Student: The target is a bacterial 5-hydroxyisourate hydrolase: MKTKNFFIVLMLAIASVSFAQEAKYQLSSHILDITKGEPAPNVKISLSKQDLKGKWTLIDEKITDANGRIPDFLKETKEGNHNGIYKLTYFTEPYFTKLNQTSFYPFIEVVFEIKDGKHYHVPITLSAFGYATYRGN

The starting nanobody is: EVQLVESGGGLVQAGGSLRLSCAASGSISNVYLVGWYRQAPGKQRVVVASIYSDGRTEYSNSVKGRFTISRDNAKNTVYLQMNSLKPEDTAVYYCWLYYGSGRQYWGQGTQVTVSS

Here is the predicted structure of the unmutated complex.
């Protein structure tokens, strides 16, 4: 029976029905201010990809929304894959400056590898003197 | 959607103990971070204790050594053991789950009042 095909089609159909947009993206991120238990909006995040010589090339740069999210890194196309080594740079210092706080971190970098066509979610939890990251869903 | 229901709050004299429980309506096995926050009257809500999926815990300085957070994934329940309570611990305590995707859920809160 077509259970796997139904699941794949259902996942795509659910995504399609829930969208005003038809585009899909392979990478998302989120920032949680763990001290307050609130998202961190208006934070710039850049995405870079590493080439074969180890050099970083900027791919994209976006700002977290009111829910602390960037859902739309690495737009999927019909023409290949996004496999490679990537770096997200979270420019968190201005966020803390607006809160009249001094952060230990001028920015935070998270390096990870994409090896398949699955969706990647790479969030951080954040305070002025600590952060953590985890591959989410 | 996950619903969280706190219990175990109440009135206690300084030096006493309380154990807060937070029952989740769904599985918490894959929850990345669980926390207890509190909000005293007229103040911002702040983290008190958190526990990660790998068991690592973090505590605010004001409660370190007195409070212990734990989670029981089989019962979908989160706990906060509060010992050596002080009047400044008086607040509404909120349970919180964070899935790492940005999805999070808050309980309705339970009042803890510590009398001198």
């Amino acid at each position: 029976m077509k259970t796997k095909n139904f699941f794949i089609v259902l996942m795509l159909a659910i995504a399609s029905v829930s969208f005003a947009q038809e585009a899909k993206y392979q990478l998302s991120s989120h920032i949680l201010d763990i001290t307050k238990g609130e998202p961190a909006p208006n934070v710039k995040i850049s995405l870079s990809k590493q080439d074969l010589k180890g050099k970083w090339t900027l791919i994209d740069e976006k700002i977290t929304d009111a829910n602390g999210r960037i859902p739309d890194f690495l737009k999927e196309t019909k023409e290949g894959n996004h496999n490679g080594i990537y770096k997200l740079t979270y420019f968190t210092e201005p966020y803390f400056t607006k809160l009249n706080q001094t952060s230990f971190y001028p920015f935070i970098e998270v390096v990870f590898e994409i090896k398949d066509g699955k969706h990647y979610h790479v969030p951080i939890t954040l305070s002025a003197f600590g952060y953590a990251t985890y591959r989410g869903n | 959607e996950v619903q969280l229901v706190e219990s175990g709050g109440g009135l206690v004299q300084a030096g006493g103990s309380l154990r807060l429980s937070c029952a989740a309506s769904g599985s918490i096995s894959n929850v990345y971070l669980v926390g207890w926050y509190r909000q005293a009257p007229g103040k911002q809500r702040v983290v008190v204790a958190s526990i990660y999926s790998d068991g690592r815990t973090e505590y605010s300085n004001s409660v370190k050594g007195r409070f212990t957070i734990s989670r029981d994934n089989a019962k979908n329940t989160v706990y906060l053991q509060m010992n050596s309570l002080k009047p400044e611990d008086t607040a509404v305590y909120y349970c919180w789950l964070y899935y790492g995707s940005g999805r999070q859920y808050w309980g309705q809160g339970t009042q803890v009042t510590v009398s001198s």

Tutor: All the structures and binding effects we discuss are computed, not measured.

Student: Numbering sequentially along each chain, what do the nanobody substitutions L33I, Y52D and G102D do?

Tutor: Predicted affinity decreases. Originally, binder L33 rests against target I34, Y52 against target A132, and G102 grazes target H30 and H121. The variant has no reliable placement. Trading an aromatic ring for a charge beside alanine may hurt, but the three effects cannot be separated.

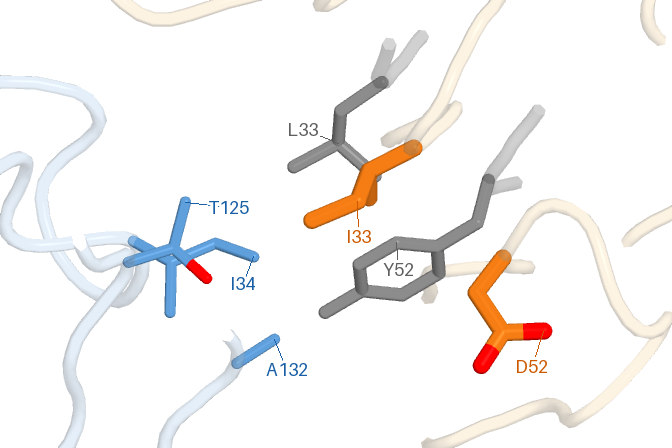
L33I and Y52D near target I34, T125 and A132, with old side chains gray, new ones orange and target residues blue. Here and below, any dashes link polar atoms that lie close in one sampled model; the discussion ignores those that don't recur across predictions.

Student: What about Y32F, Y52K and G102S?

Tutor: This is expected to be a weaker binder than the start. Binder Y32, which lies against target Y134, loses its hydroxyl, while position 52 again becomes charged. No dependable arrangement emerges to show which change matters.

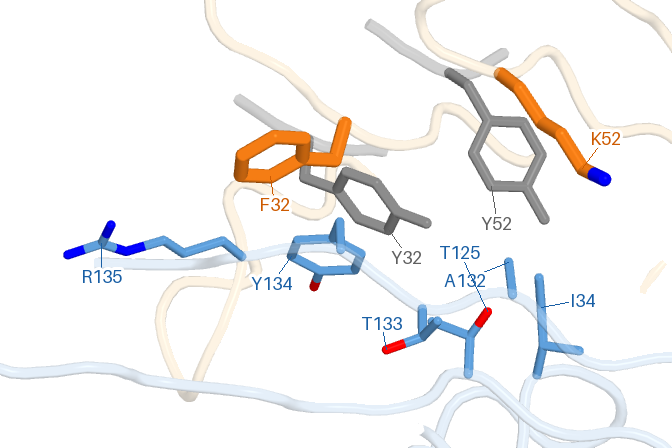
Y32F and Y52K near target I34, A132 and Y134.

Student: And G100N alone?

Tutor: Predicted affinity falls. In the binder's CDR3 loop, the G100 backbone hydrogen-bonds to target H121; with asparagine, the binding mode is uncertain. That bond may depend on glycine's small size or backbone freedom.

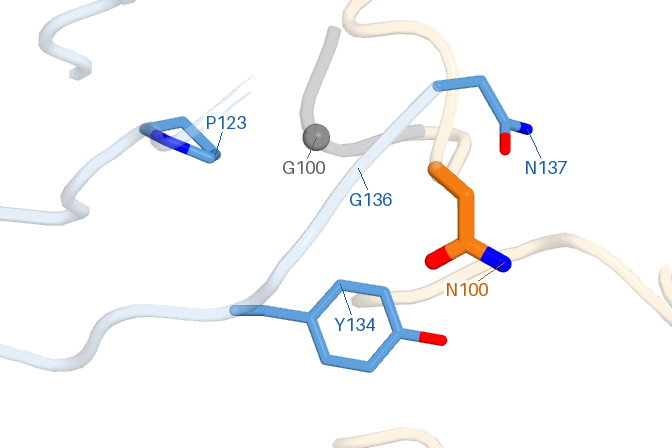
G100N laid onto the earlier pose, near target P123, Y134, G136 and N137.

Student: How do Y32W and S53L fare?

Tutor: They lower predicted affinity. Tryptophan enlarges the ring facing target Y134, and leucine replaces a serine with no consistent target contact. The variant cannot be placed confidently, so the cause is unclear.

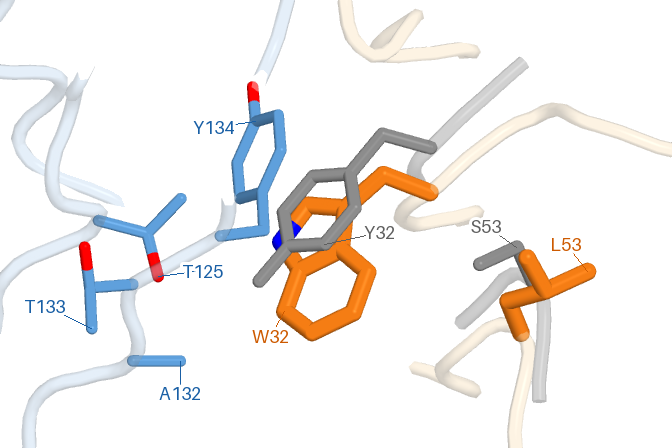
Y32W and S53L near target T125, A132, T133 and Y134.

Student: What does G102F do?

Tutor: Binding is predicted to weaken, leaving the start as the incumbent. Glycine only brushes target H30 and H121, and phenylalanine yields no convincing complex. Its ring may be too bulky there.

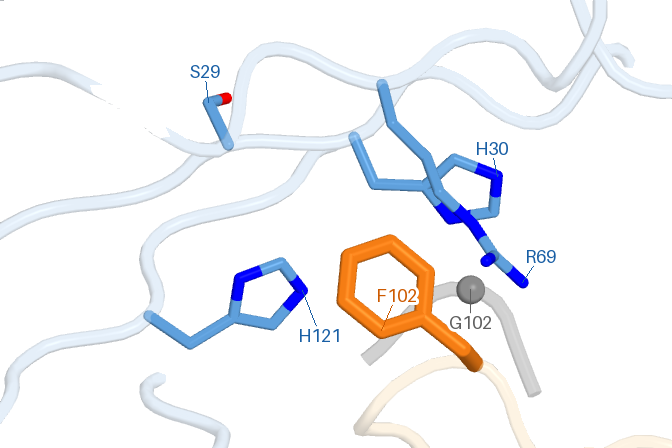
G102F near target S29, H30, R69 and H121.

Student: What about Y32W, S53L and S101D together?

Tutor: Predicted affinity increases, and this design becomes the incumbent. Where tyrosine meets only target Y134, W32 spreads across target P123, T125, T133 and Y134. Binder L53 grazes that same Y134, and binder Y52 gains a hydrogen bond to target T125. Position 101 exchanges faint contacts for a backbone hydrogen bond to target R69.

Since Y32W and S53L lose without it, S101D makes the difference in this background. Aspartate may suit the nearby positive arginine or steady the loop, though no salt bridge appears.

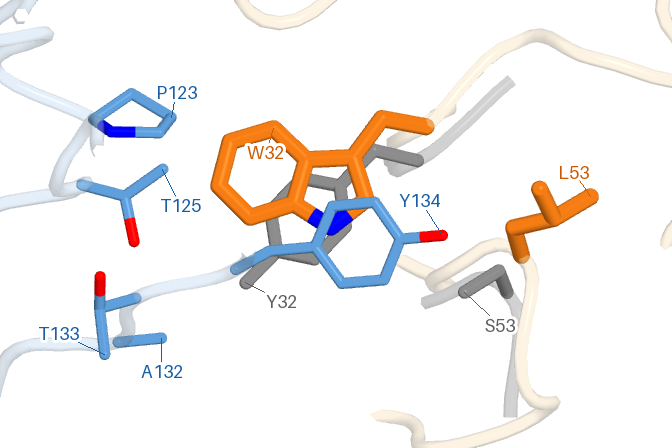
Y32W and S53L near target P123, T125, T133 and Y134.

Student: How does R56T compare with that?

Tutor: It is expected to be a much weaker binder. Binder R56 has no steady partner on the target, yet threonine leaves the complex unresolved. The contacts do not explain this.

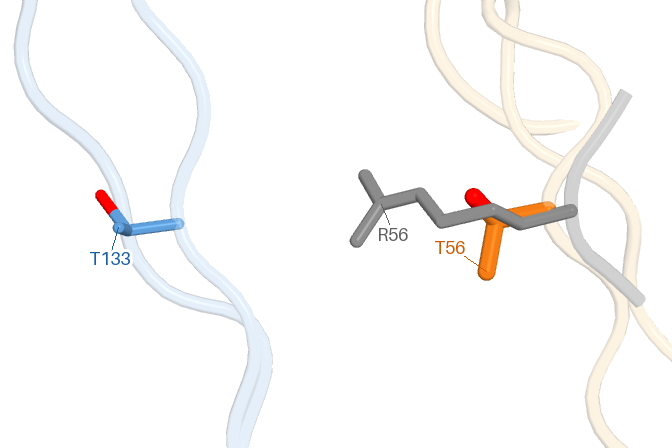
R56T near target T133.

Student: And W32D?

Tutor: Predicted affinity is about unchanged, so the incumbent keeps W32. Of tryptophan's contacts, aspartate retains only target Y134, but the nanobody shifts and its Y52 also reaches that residue. The rearrangement may compensate, suggesting that a large ring at 32 is dispensable.

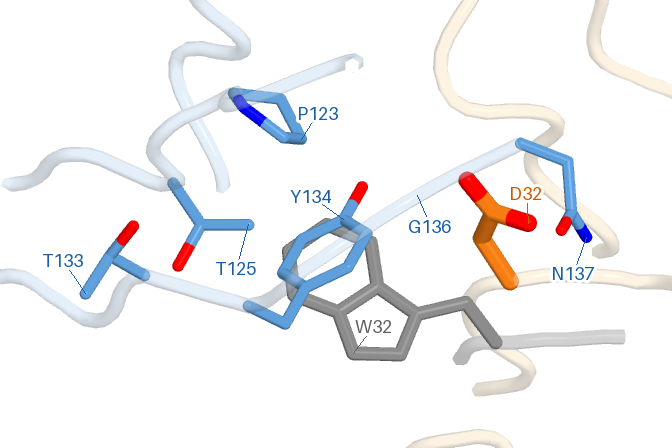
W32D near target P123, T125, T133 and Y134.

Student: What happens with R56D and Q104T?

Tutor: Predicted affinity drops sharply, with no trustworthy placement. R56D reverses a charge, while Q104T shortens a side chain that skims target L32, G37, E38 and P39. Given R56T, losing arginine could suffice, but Q104T may contribute.

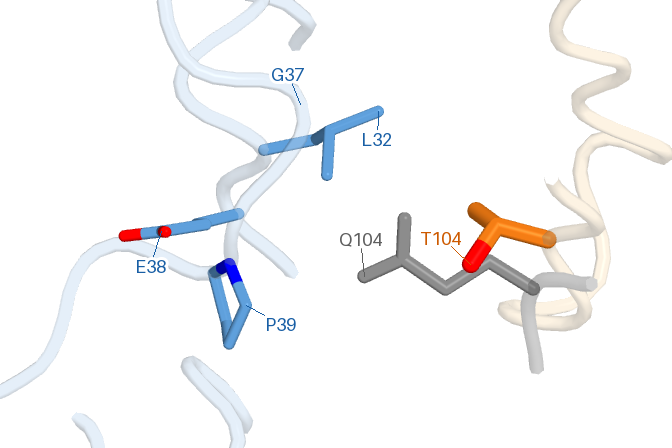
Q104T near target L32, G37, E38 and P39.

Student: What about G100Y?

Tutor: Much weaker binding is expected. The incumbent's glycine bonds through its backbone to target H121, whereas the variant finds no clear fit. As with asparagine, a side chain may crowd or reshape the loop.

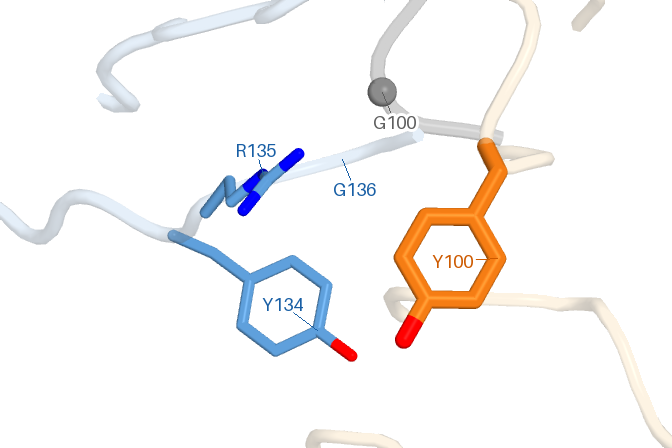
G100Y laid onto the earlier pose, near target Y134, R135 and G136.

Student: And Y98W?

Tutor: Predicted affinity decreases greatly. Binder Y98 hydrogen-bonds to target H30 and nestles against target H30, L32 and T125. Tryptophan gives no reliable complex, plausibly because it is larger and lacks the hydroxyl.

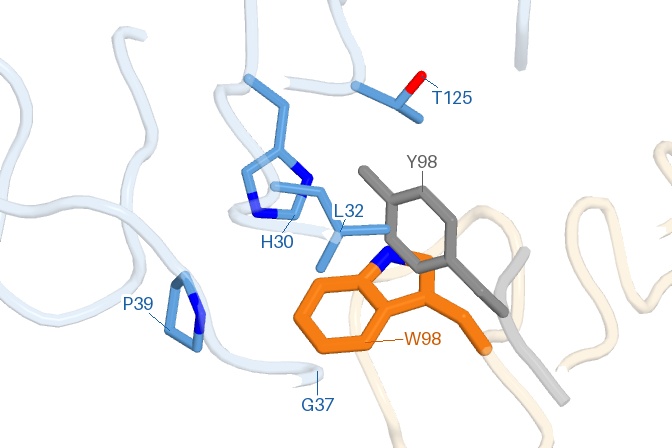
Y98W near target H30, L32 and T125.

Student: What does L33I do alone?

Tutor: Predicted affinity increases greatly, making this the incumbent. Leucine sits against target I34, while isoleucine only brushes target I34 and T125. Elsewhere, binder W96 now reaches target I34 and binder L53 settles against target Y134, although binder Y52 loses its hydrogen bond to target T125.

Isoleucine branches closer to the backbone, which may let its neighbors fit better. The same substitution appears earlier in a losing combination, so a group's outcome cannot be assigned to each member.

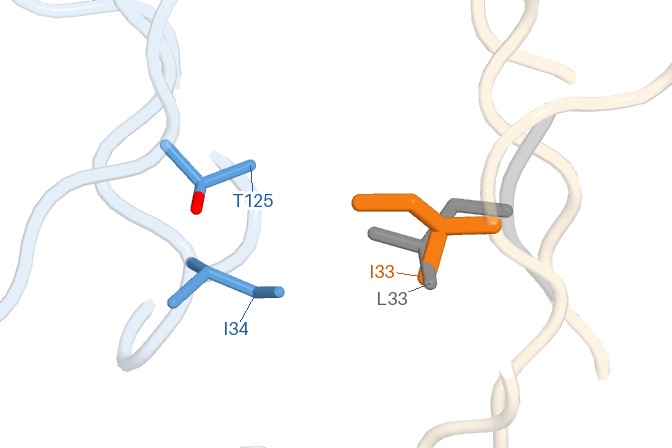
L33I near target I34 and T125.

Student: How do Y52Q and G102T fare?

Tutor: This design is expected to be a stronger binder, and both substitutions carry forward. Glutamine touches target A132 more lightly than tyrosine, while threonine rests against target R69, which glycine merely skims. Binder L53 loosens from target Y134, and binder D101 loses its backbone bond to target R69. Threonine may fill a space too tight for phenylalanine, but neither substitution can be credited alone.

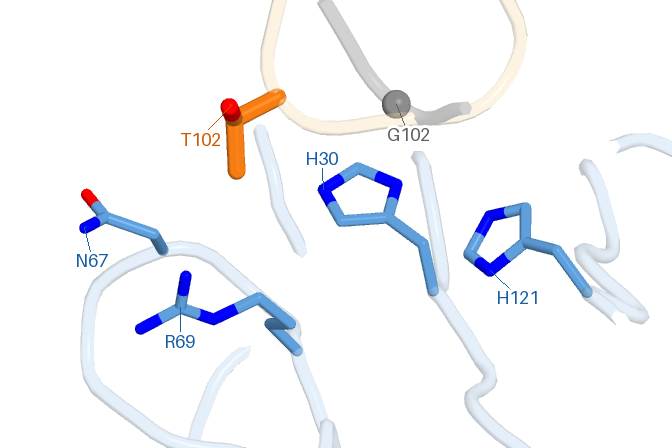
G102T near target H30, N67, R69 and H121.

Student: What about L53R and D101Q?

Tutor: Predicted affinity falls steeply, and the placement becomes uncertain. In the incumbent, L53 only grazes target Y134, and D101 target H30 and H121, so direct contacts explain little. Both substitutions make the binder more positive, which might be unfavorable near target R69.

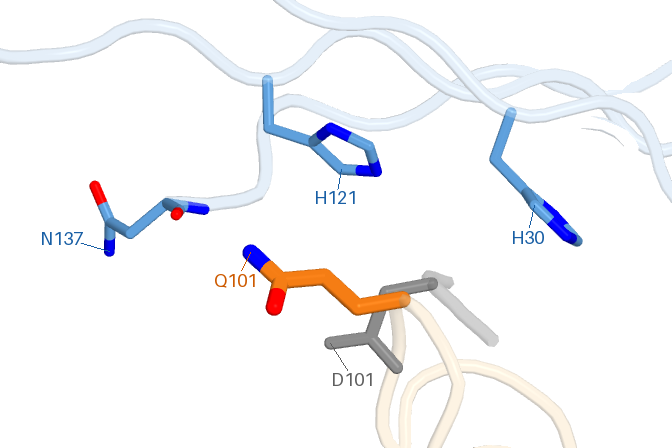
D101Q laid onto the earlier pose, near target H30, H121 and N137.

Student: And G100Y on this incumbent?

Tutor: It is expected to be a far weaker binder. Tyrosine lies against target Y134 and G136, and binder T102 gains contact with target H30, but the backbone hydrogen bond to target H121 disappears. The added packing apparently cannot replace what glycine allows.

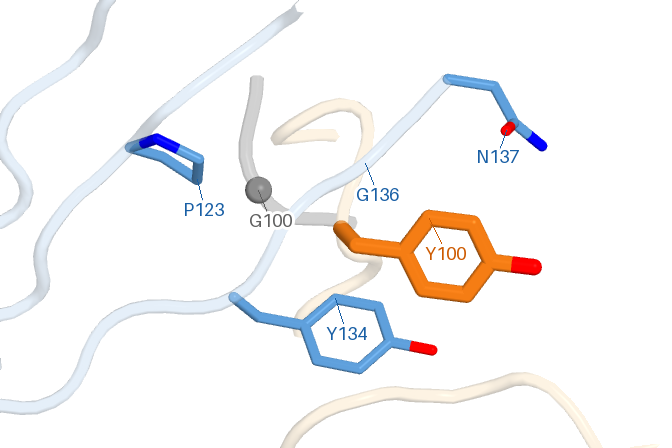
G100Y near target P123, Y134, G136 and N137.

Student: Which design is best overall?

Tutor: The one carrying Y32W, L33I, Y52Q, S53L, S101D and G102T. Its interface is modelled confidently, and its predicted affinity is far above the start's.

Its sequence is: EVQLVESGGGLVQAGGSLRLSCAASGSISNVWIVGWYRQAPGKQRVVVASIQLDGRTEYSNSVKGRFTISRDNAKNTVYLQMNSLKPEDTAVYYCWLYYGDTRQYWGQGTQVTVSS

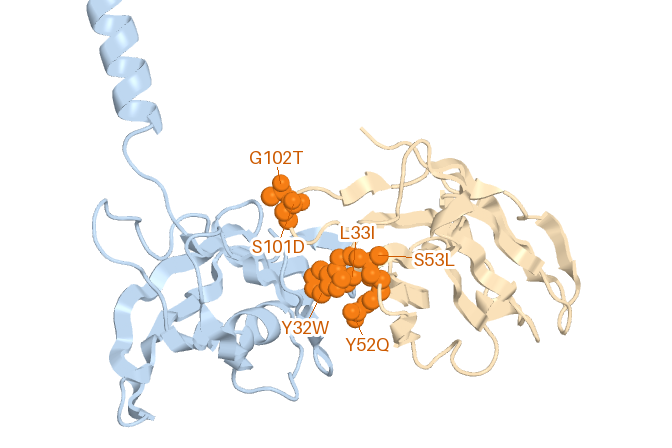
The final complex, with the target pale blue, the binder pale orange and side chains differing from the start as orange spheres.

Student: So what does this target want from a binder?

Tutor: The predictions favor a CDR3 with tyrosine at 98 to bond with target H30, and glycine at 100 for the backbone bond to target H121. Around these, binder W96 covers the hydrophobic target residues L32 and I34, Q104 meets target L32, and a compact threonine at 102 meets target R69.

The framework also carries the interface, though these positions go unvaried. Its Y37 and V47 hydrogen-bond to the target backbone at I34 and T35 respectively, and its W106 lies against target G37.

Elsewhere in the binder, the predictions favor isoleucine at 33, aspartate at 101 and arginine at 56, despite their sparse contacts. Tryptophan at 32 covers the patch around target Y134, though aspartate does about as well in the background where it is tried.

They argue against replacing binder G100 or R56, enlarging Y98 to tryptophan, or putting a bulky ring at 102. Charged residues at 52 or 53 are also suspect, but that evidence comes only from combined substitutions.